The target is a heavy-metal-associated domain-containing protein from Saprospiraceae, possibly a single domain of it: MPFHFVTYSFQIKHIKLFLLLFFYNNCILLGQFNSATIHINGLTCSACSFAVQKSISMIDFVERIDMDLNENIAMIVFKKNKAIDPSKLILGVKNAGFTVGKLELNYSTQNTSLNTRDCFTEGGTRYLIVDNTDTTFQGDVTFKLIHKSIVSKKEYKKYNKQAHQLSYETCKPNFLLSLR

We start from this 72-residue minibinder: PLTVEELLARIEREVGLPMELQELSVEELPDGSKLYQFRFEITEKDGRRAILYVTIDENGNIISRLKQRLPQ

The site on the target combines a helical face, carrying S46, S49, F50, Q53, K54 and S57, with a strand from E63 to D68 and the loop residues T44, L69, N70 and E71. The binder lays its fourth strand alongside the target's strand, pairing backbone to backbone. All the structures and outcomes we discuss are computed, and none comes from an experiment. Each variant is compared with the baseline, the best design so far, and substitution positions always refer to the binder.

We begin with E to Y at position 14, I to Q at 62, K to L at 67 and R to L at 69. E14 and I62 meet the target's R64, by salt bridge and packing respectively, while K67 and R69 make backbone hydrogen bonds farther along. Predicted binding is much weaker, with no reliable docked structure. Losing several charges may matter, but we cannot separate the causes.

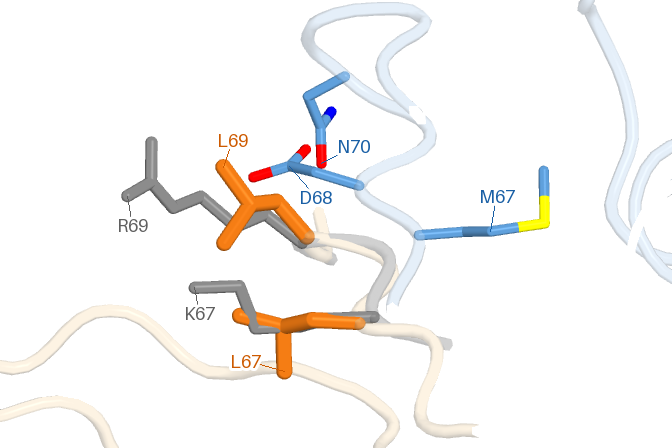
K to L at 67 and R to L at 69 are overlaid on the baseline pose near target M67, D68 and N70, with old side chains gray, new ones orange and target residues blue. Here and below, any dashes link polar atoms that lie close in one sampled model; the text follows the consensus of the predictions, so the two can differ.

Next is Q to K at position 68, where the glutamine rests against the target's L69. This substitution is predicted to stabilize the complex greatly, and it enters the baseline. The lysine keeps that contact, while the binder's L66 shifts from target L69 to Q53. Lysine's long aliphatic stem may suit the neighboring leucine, though the contacts hardly explain so large a gain.

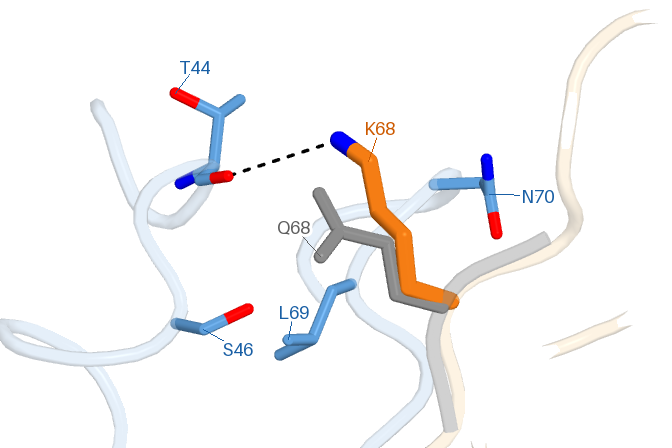
Q to K at 68 is shown with target T44, S46, L69 and N70.

Now we take E to Q at position 14 and R to N at 65. E14 forms a salt bridge with target R64; the binder's R65 pairs with the target strand but also sits close to that same positive charge. Predicted affinity is higher, and both substitutions carry forward. Q14 only grazes R64, N65 keeps backbone bonds to target D66 and M67, and the binder's Y53 and L66 gain packing against target L69. Relief of charge repulsion may contribute, although neither substitution is tested alone.

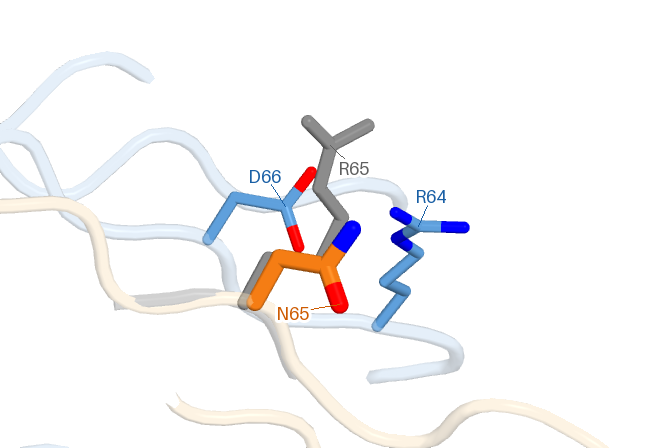
R to N at 65 appears beside target R64 and D66.

Consider K to W at position 68 with R to L at 69. K68 lies against target L69, while R69 now forms a salt bridge with target D68 and both packs against and hydrogen-bonds to N70. The pair is predicted to be strongly deleterious. The complex cannot be modelled with confidence; indole bulk, the lost charges or both could be responsible.

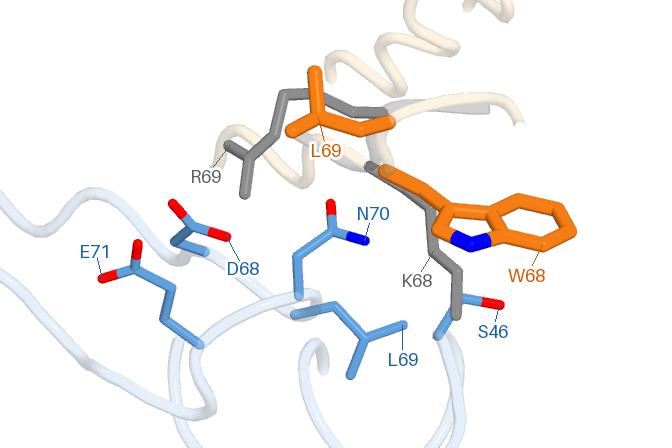
K to W at 68 and R to L at 69 are drawn with target S46, D68, L69, N70 and E71.

What about R to N at position 69 alone, the arginine that reaches target D68 and N70? Predicted affinity falls sharply, and no dependable pose emerges. Asparagine is polar but short and neutral, which suggests that this acidic end of the site calls for reach and positive charge.

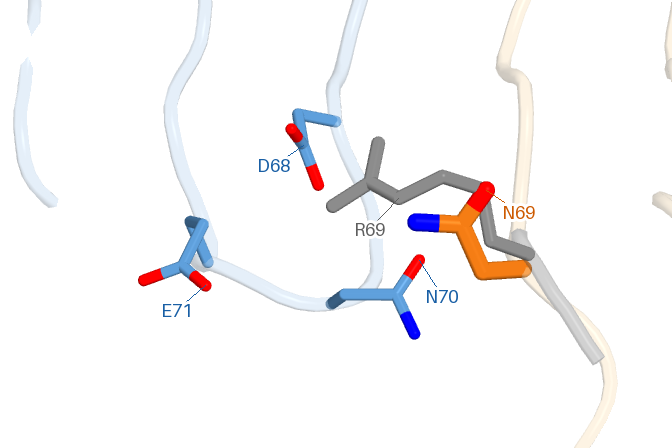
R to N at 69 is laid onto the baseline pose near target D68, N70 and E71.

The next variant has I to T at position 62, which just brushes target R64, and K to T at 68, which contacts target L69. It is predicted to impair binding severely. Both threonines pack against those same partners, but the binder's Y53 loses target L69 and its L66 loses target Q53. The shorter side chains may support the surrounding packing less well.

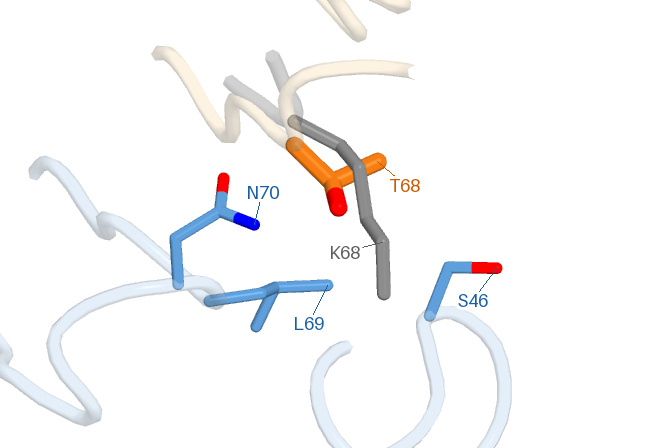
K to T at 68 is shown among target S46, L69 and N70.

We turn to Y to M at position 53, with R to K at 69. On the binder's third strand, Y53 covers target F50 and L69; R69 engages target D68 and N70. Predicted binding is far weaker. M53 retains only F50, K69 keeps only the backbone bond to N70, and the binder's L66 loses target L69. Lysine thus preserves the charge without the salt bridge, though the missing aromatic ring could matter as much.

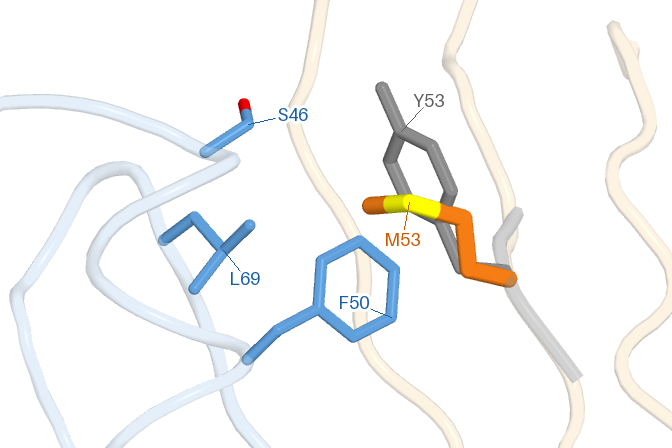
Y to M at 53 is drawn with target S46, F50 and L69.

In mid-strand we have S to D at position 64 and L to A at 66. S64 hydrogen-bonds to target Q53 and touches I65, while L66 nestles among target S49, F50, Q53, M67 and L69. This variant is predicted to destabilize the complex greatly, leaving its pose uncertain. Alanine probably underfills the pocket, and aspartate may be costly to bury.

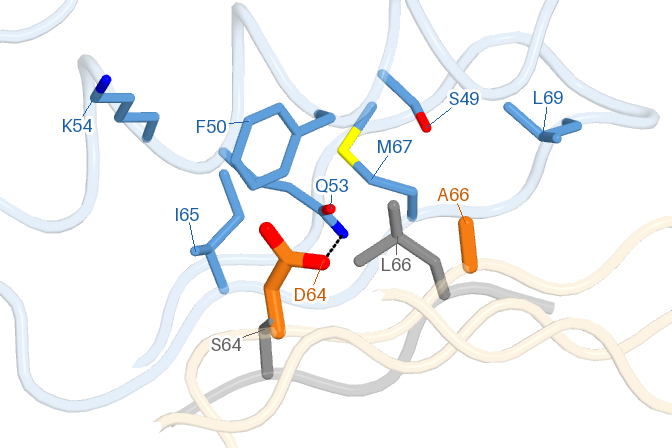
L to A at 66 and S to D at 64 appear with target S49, F50, Q53, K54, I65, M67 and L69.

Now comes I to L at position 62, the loop residue in faint contact with target R64. Predicted affinity is lower. Leucine packs more fully against R64, but the binder's L66 loses target S49. Moving the side chain's branch point may nudge the strand, trading a peripheral contact for a central one.

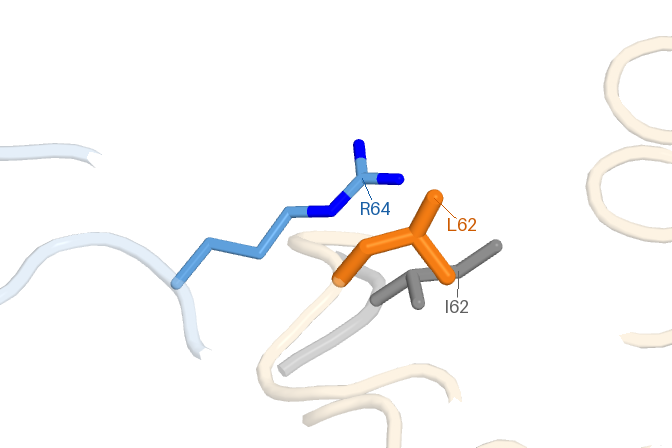
I to L at 62 is shown beside target R64.

The following variant combines L to D at position 8, N to R at 65, K to R at 67 and K to I at 68. L8 has no lasting target contact, N65 and K67 pair with the target's backbone, and K68 touches target L69. The combination is predicted to be roughly neutral, so the baseline stays. R65 and R67 form salt bridges with target D66 and D68 respectively, and I68 still meets target L69. However, R65 again approaches target R64, the binder's E27 loses its salt bridge to target K54, and some nearby packing disappears. Gains and losses plausibly cancel.

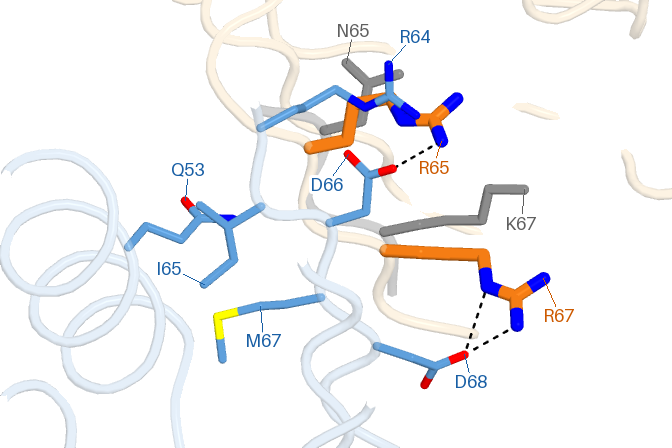
N to R at 65 and K to R at 67 are drawn with target Q53, R64, I65, D66, M67 and D68.

Here we make Y to F at position 53, I to D at 62, I to S at 63 and R to Q at 69. In that order, the old residues pack against target F50 and L69, graze R64, pair with I65, and engage D68 and N70. Predicted binding weakens drastically, and no trustworthy arrangement is found. Losing R69 is a reasonable suspect, given the asparagine result, but the other changes may contribute.

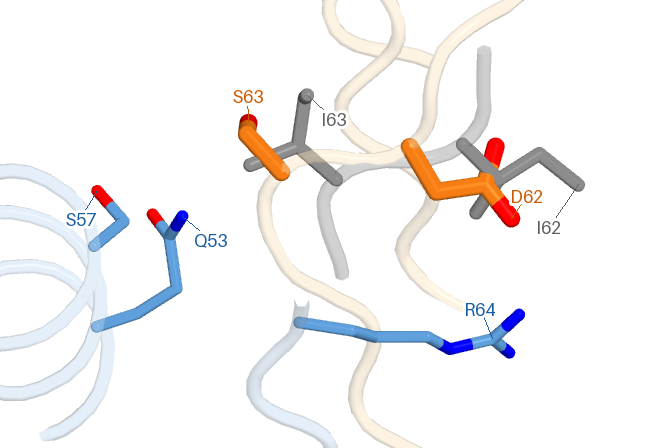
I to S at 63 and I to D at 62 are overlaid on the baseline pose near target Q53, S57 and R64.

Take L to R at position 66, in the pocket lined by target S49, F50, Q53, M67 and L69. The substitution is predicted to be highly deleterious, and the binder has no well-defined placement. A long, charged side chain probably fits poorly in this largely nonpolar hollow, which offers no acidic partner.

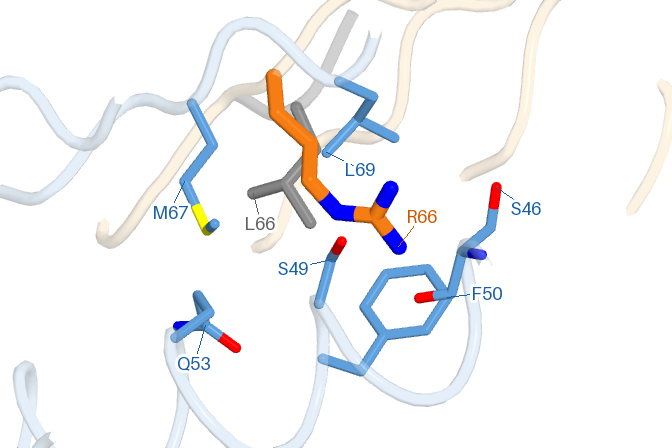
L to R at 66 is laid onto the baseline pose among target S46, S49, F50, Q53, M67 and L69.

Another variant carries E to L at position 27, Y to I at 53, I to V at 63 and S to K at 64. E27 bridges to target K54, Y53 covers target F50 and L69, I63 pairs with target I65, and S64 sits against target Q53 and I65. Predicted affinity is much lower, without a credible pose. Lysine may crowd the space serine occupied, but the salt bridge and aromatic ring vanish at the same time.

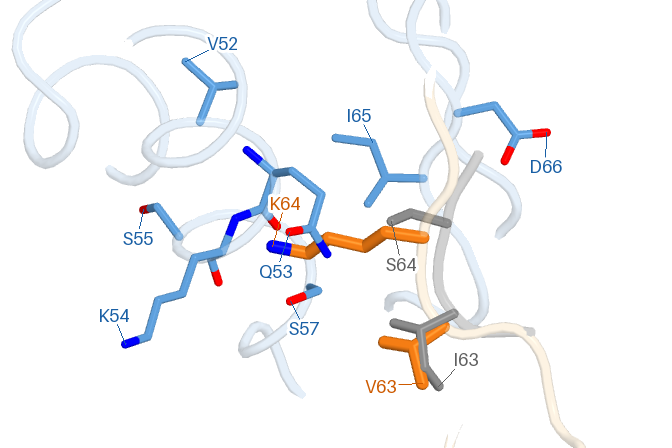
S to K at 64 and I to V at 63 are overlaid on the baseline pose near target Q53, K54, S57 and I65.

Next come L to E at position 8, Q to E at 14, E to I at 28 and L to I at 66. L8 and E28 make no steady target contact, Q14 skims target R64, and L66 fills the pocket beside target F50 and M67. Together they are predicted to improve binding, and all enter the baseline. E14 restores the salt bridge to R64, despite lying near target D66, and I66 keeps leucine's partners. The binder's Y53 trades target L69 for packing and a hydrogen bond with S46, while its S64 shifts a hydrogen bond from target Q53 to the I65 backbone. The salt bridge and isoleucine's preference for strands could both help, but neither is isolated.

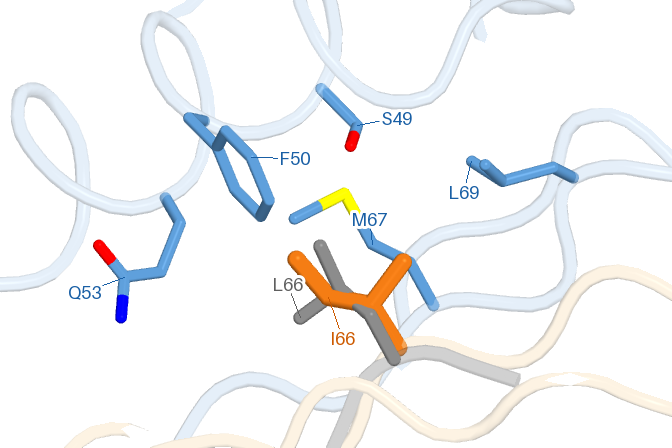
L to I at 66 is shown with target S49, F50, Q53, M67 and L69.

We then try E to D at position 14, E to T at 27, K to Y at 68 and R to L at 69. The glutamates bridge to target R64 and K54. K68 touches target L69 and now hydrogen-bonds to the T44 backbone, and R69 bridges to both target D68 and E71. The variant is predicted to destabilize the complex markedly. D14 keeps its salt bridge and Y68 packs against target L69 and N70, but the K54, D68 and E71 bridges and the T44 bond are gone. The added packing apparently cannot replace them.

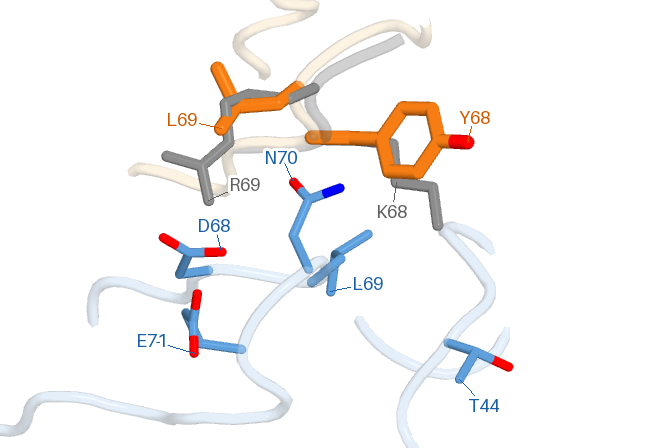
R to L at 69 and K to Y at 68 appear with target T44, D68, L69, N70 and E71.

Now consider K to E at position 67, whose backbone pairs with target M67 and L69. Predicted binding is far weaker, and the docking becomes unreliable. Although the lysine's contacts run through its backbone, glutamate would put a negative charge near target D68, so repulsion is a likely explanation.

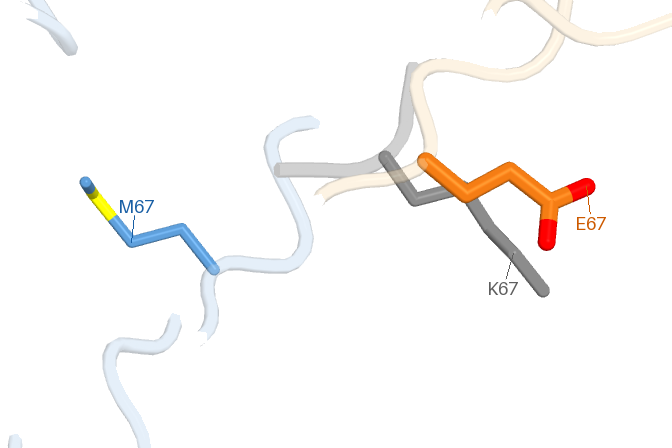
K to E at 67 is laid onto the baseline pose beside target M67.

We also have N to L at position 65, which makes backbone bonds to target D66 and M67. This is predicted to impair binding. Leucine keeps those bonds, adds one to target I65 and packs against D66, so the contacts do not explain the decline. Perhaps a nonpolar side chain is poorly suited beside the target's charged R64 and D66.

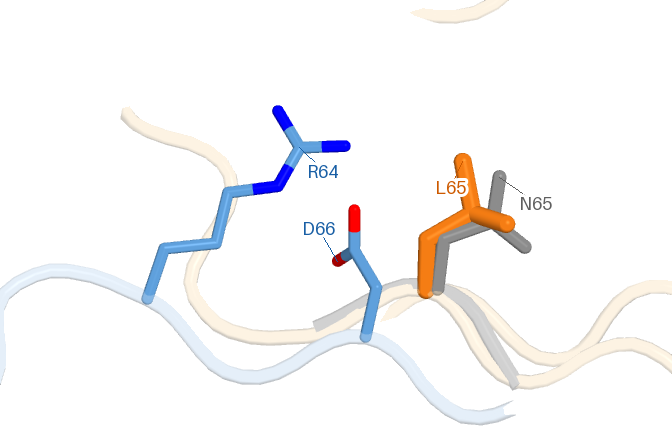
N to L at 65 is drawn with target R64 and D66.

The best design overall therefore carries L to E at position 8, E to I at 28, R to N at 65, L to I at 66 and Q to K at 68, with position 14 back at its original glutamate. Its interface is modelled confidently, and its predicted binding is far stronger than that of the starting design.

Its sequence is: PLTVEELEARIEREVGLPMELQELSVEILPDGSKLYQFRFEITEKDGRRAILYVTIDENGNIISNIKKRLPQ

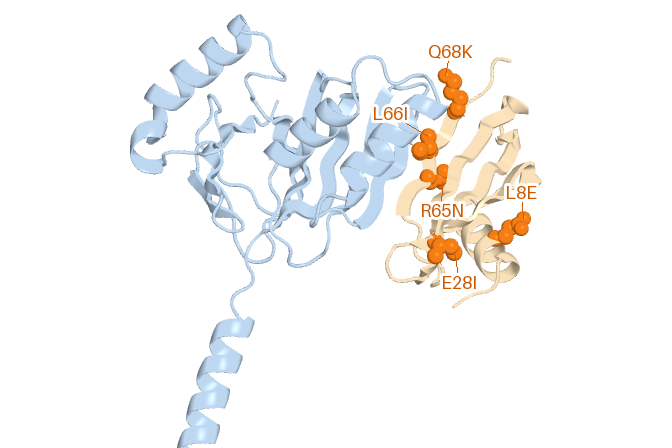
The final complex shows the target in pale blue and the binder in pale orange, with side chains that differ from the start as orange spheres.

So what does this target want? The predictions favor a binder strand, positions 63 to 69, paired with the target's backbone and anchored by isoleucine or leucine at 66 in the pocket around target F50 and M67. They favor positive residues toward the strand's end: lysine at 67, or perhaps arginine; lysine at 68, beside target L69 and T44; and arginine at 69, reaching target D68 and E71. Isoleucine is preferred to leucine at 62, and polar asparagine to leucine at 65. With less certainty, since these changed only in combination, they support a small serine at 64, tyrosine at 53 against target S46 and F50, and glutamates at 14 and 27 facing target R64 and K54. They argue against putting a charge in the pocket, placing an acid at 67, giving up the arginine at 69, and assuming that an extra contact means higher predicted affinity.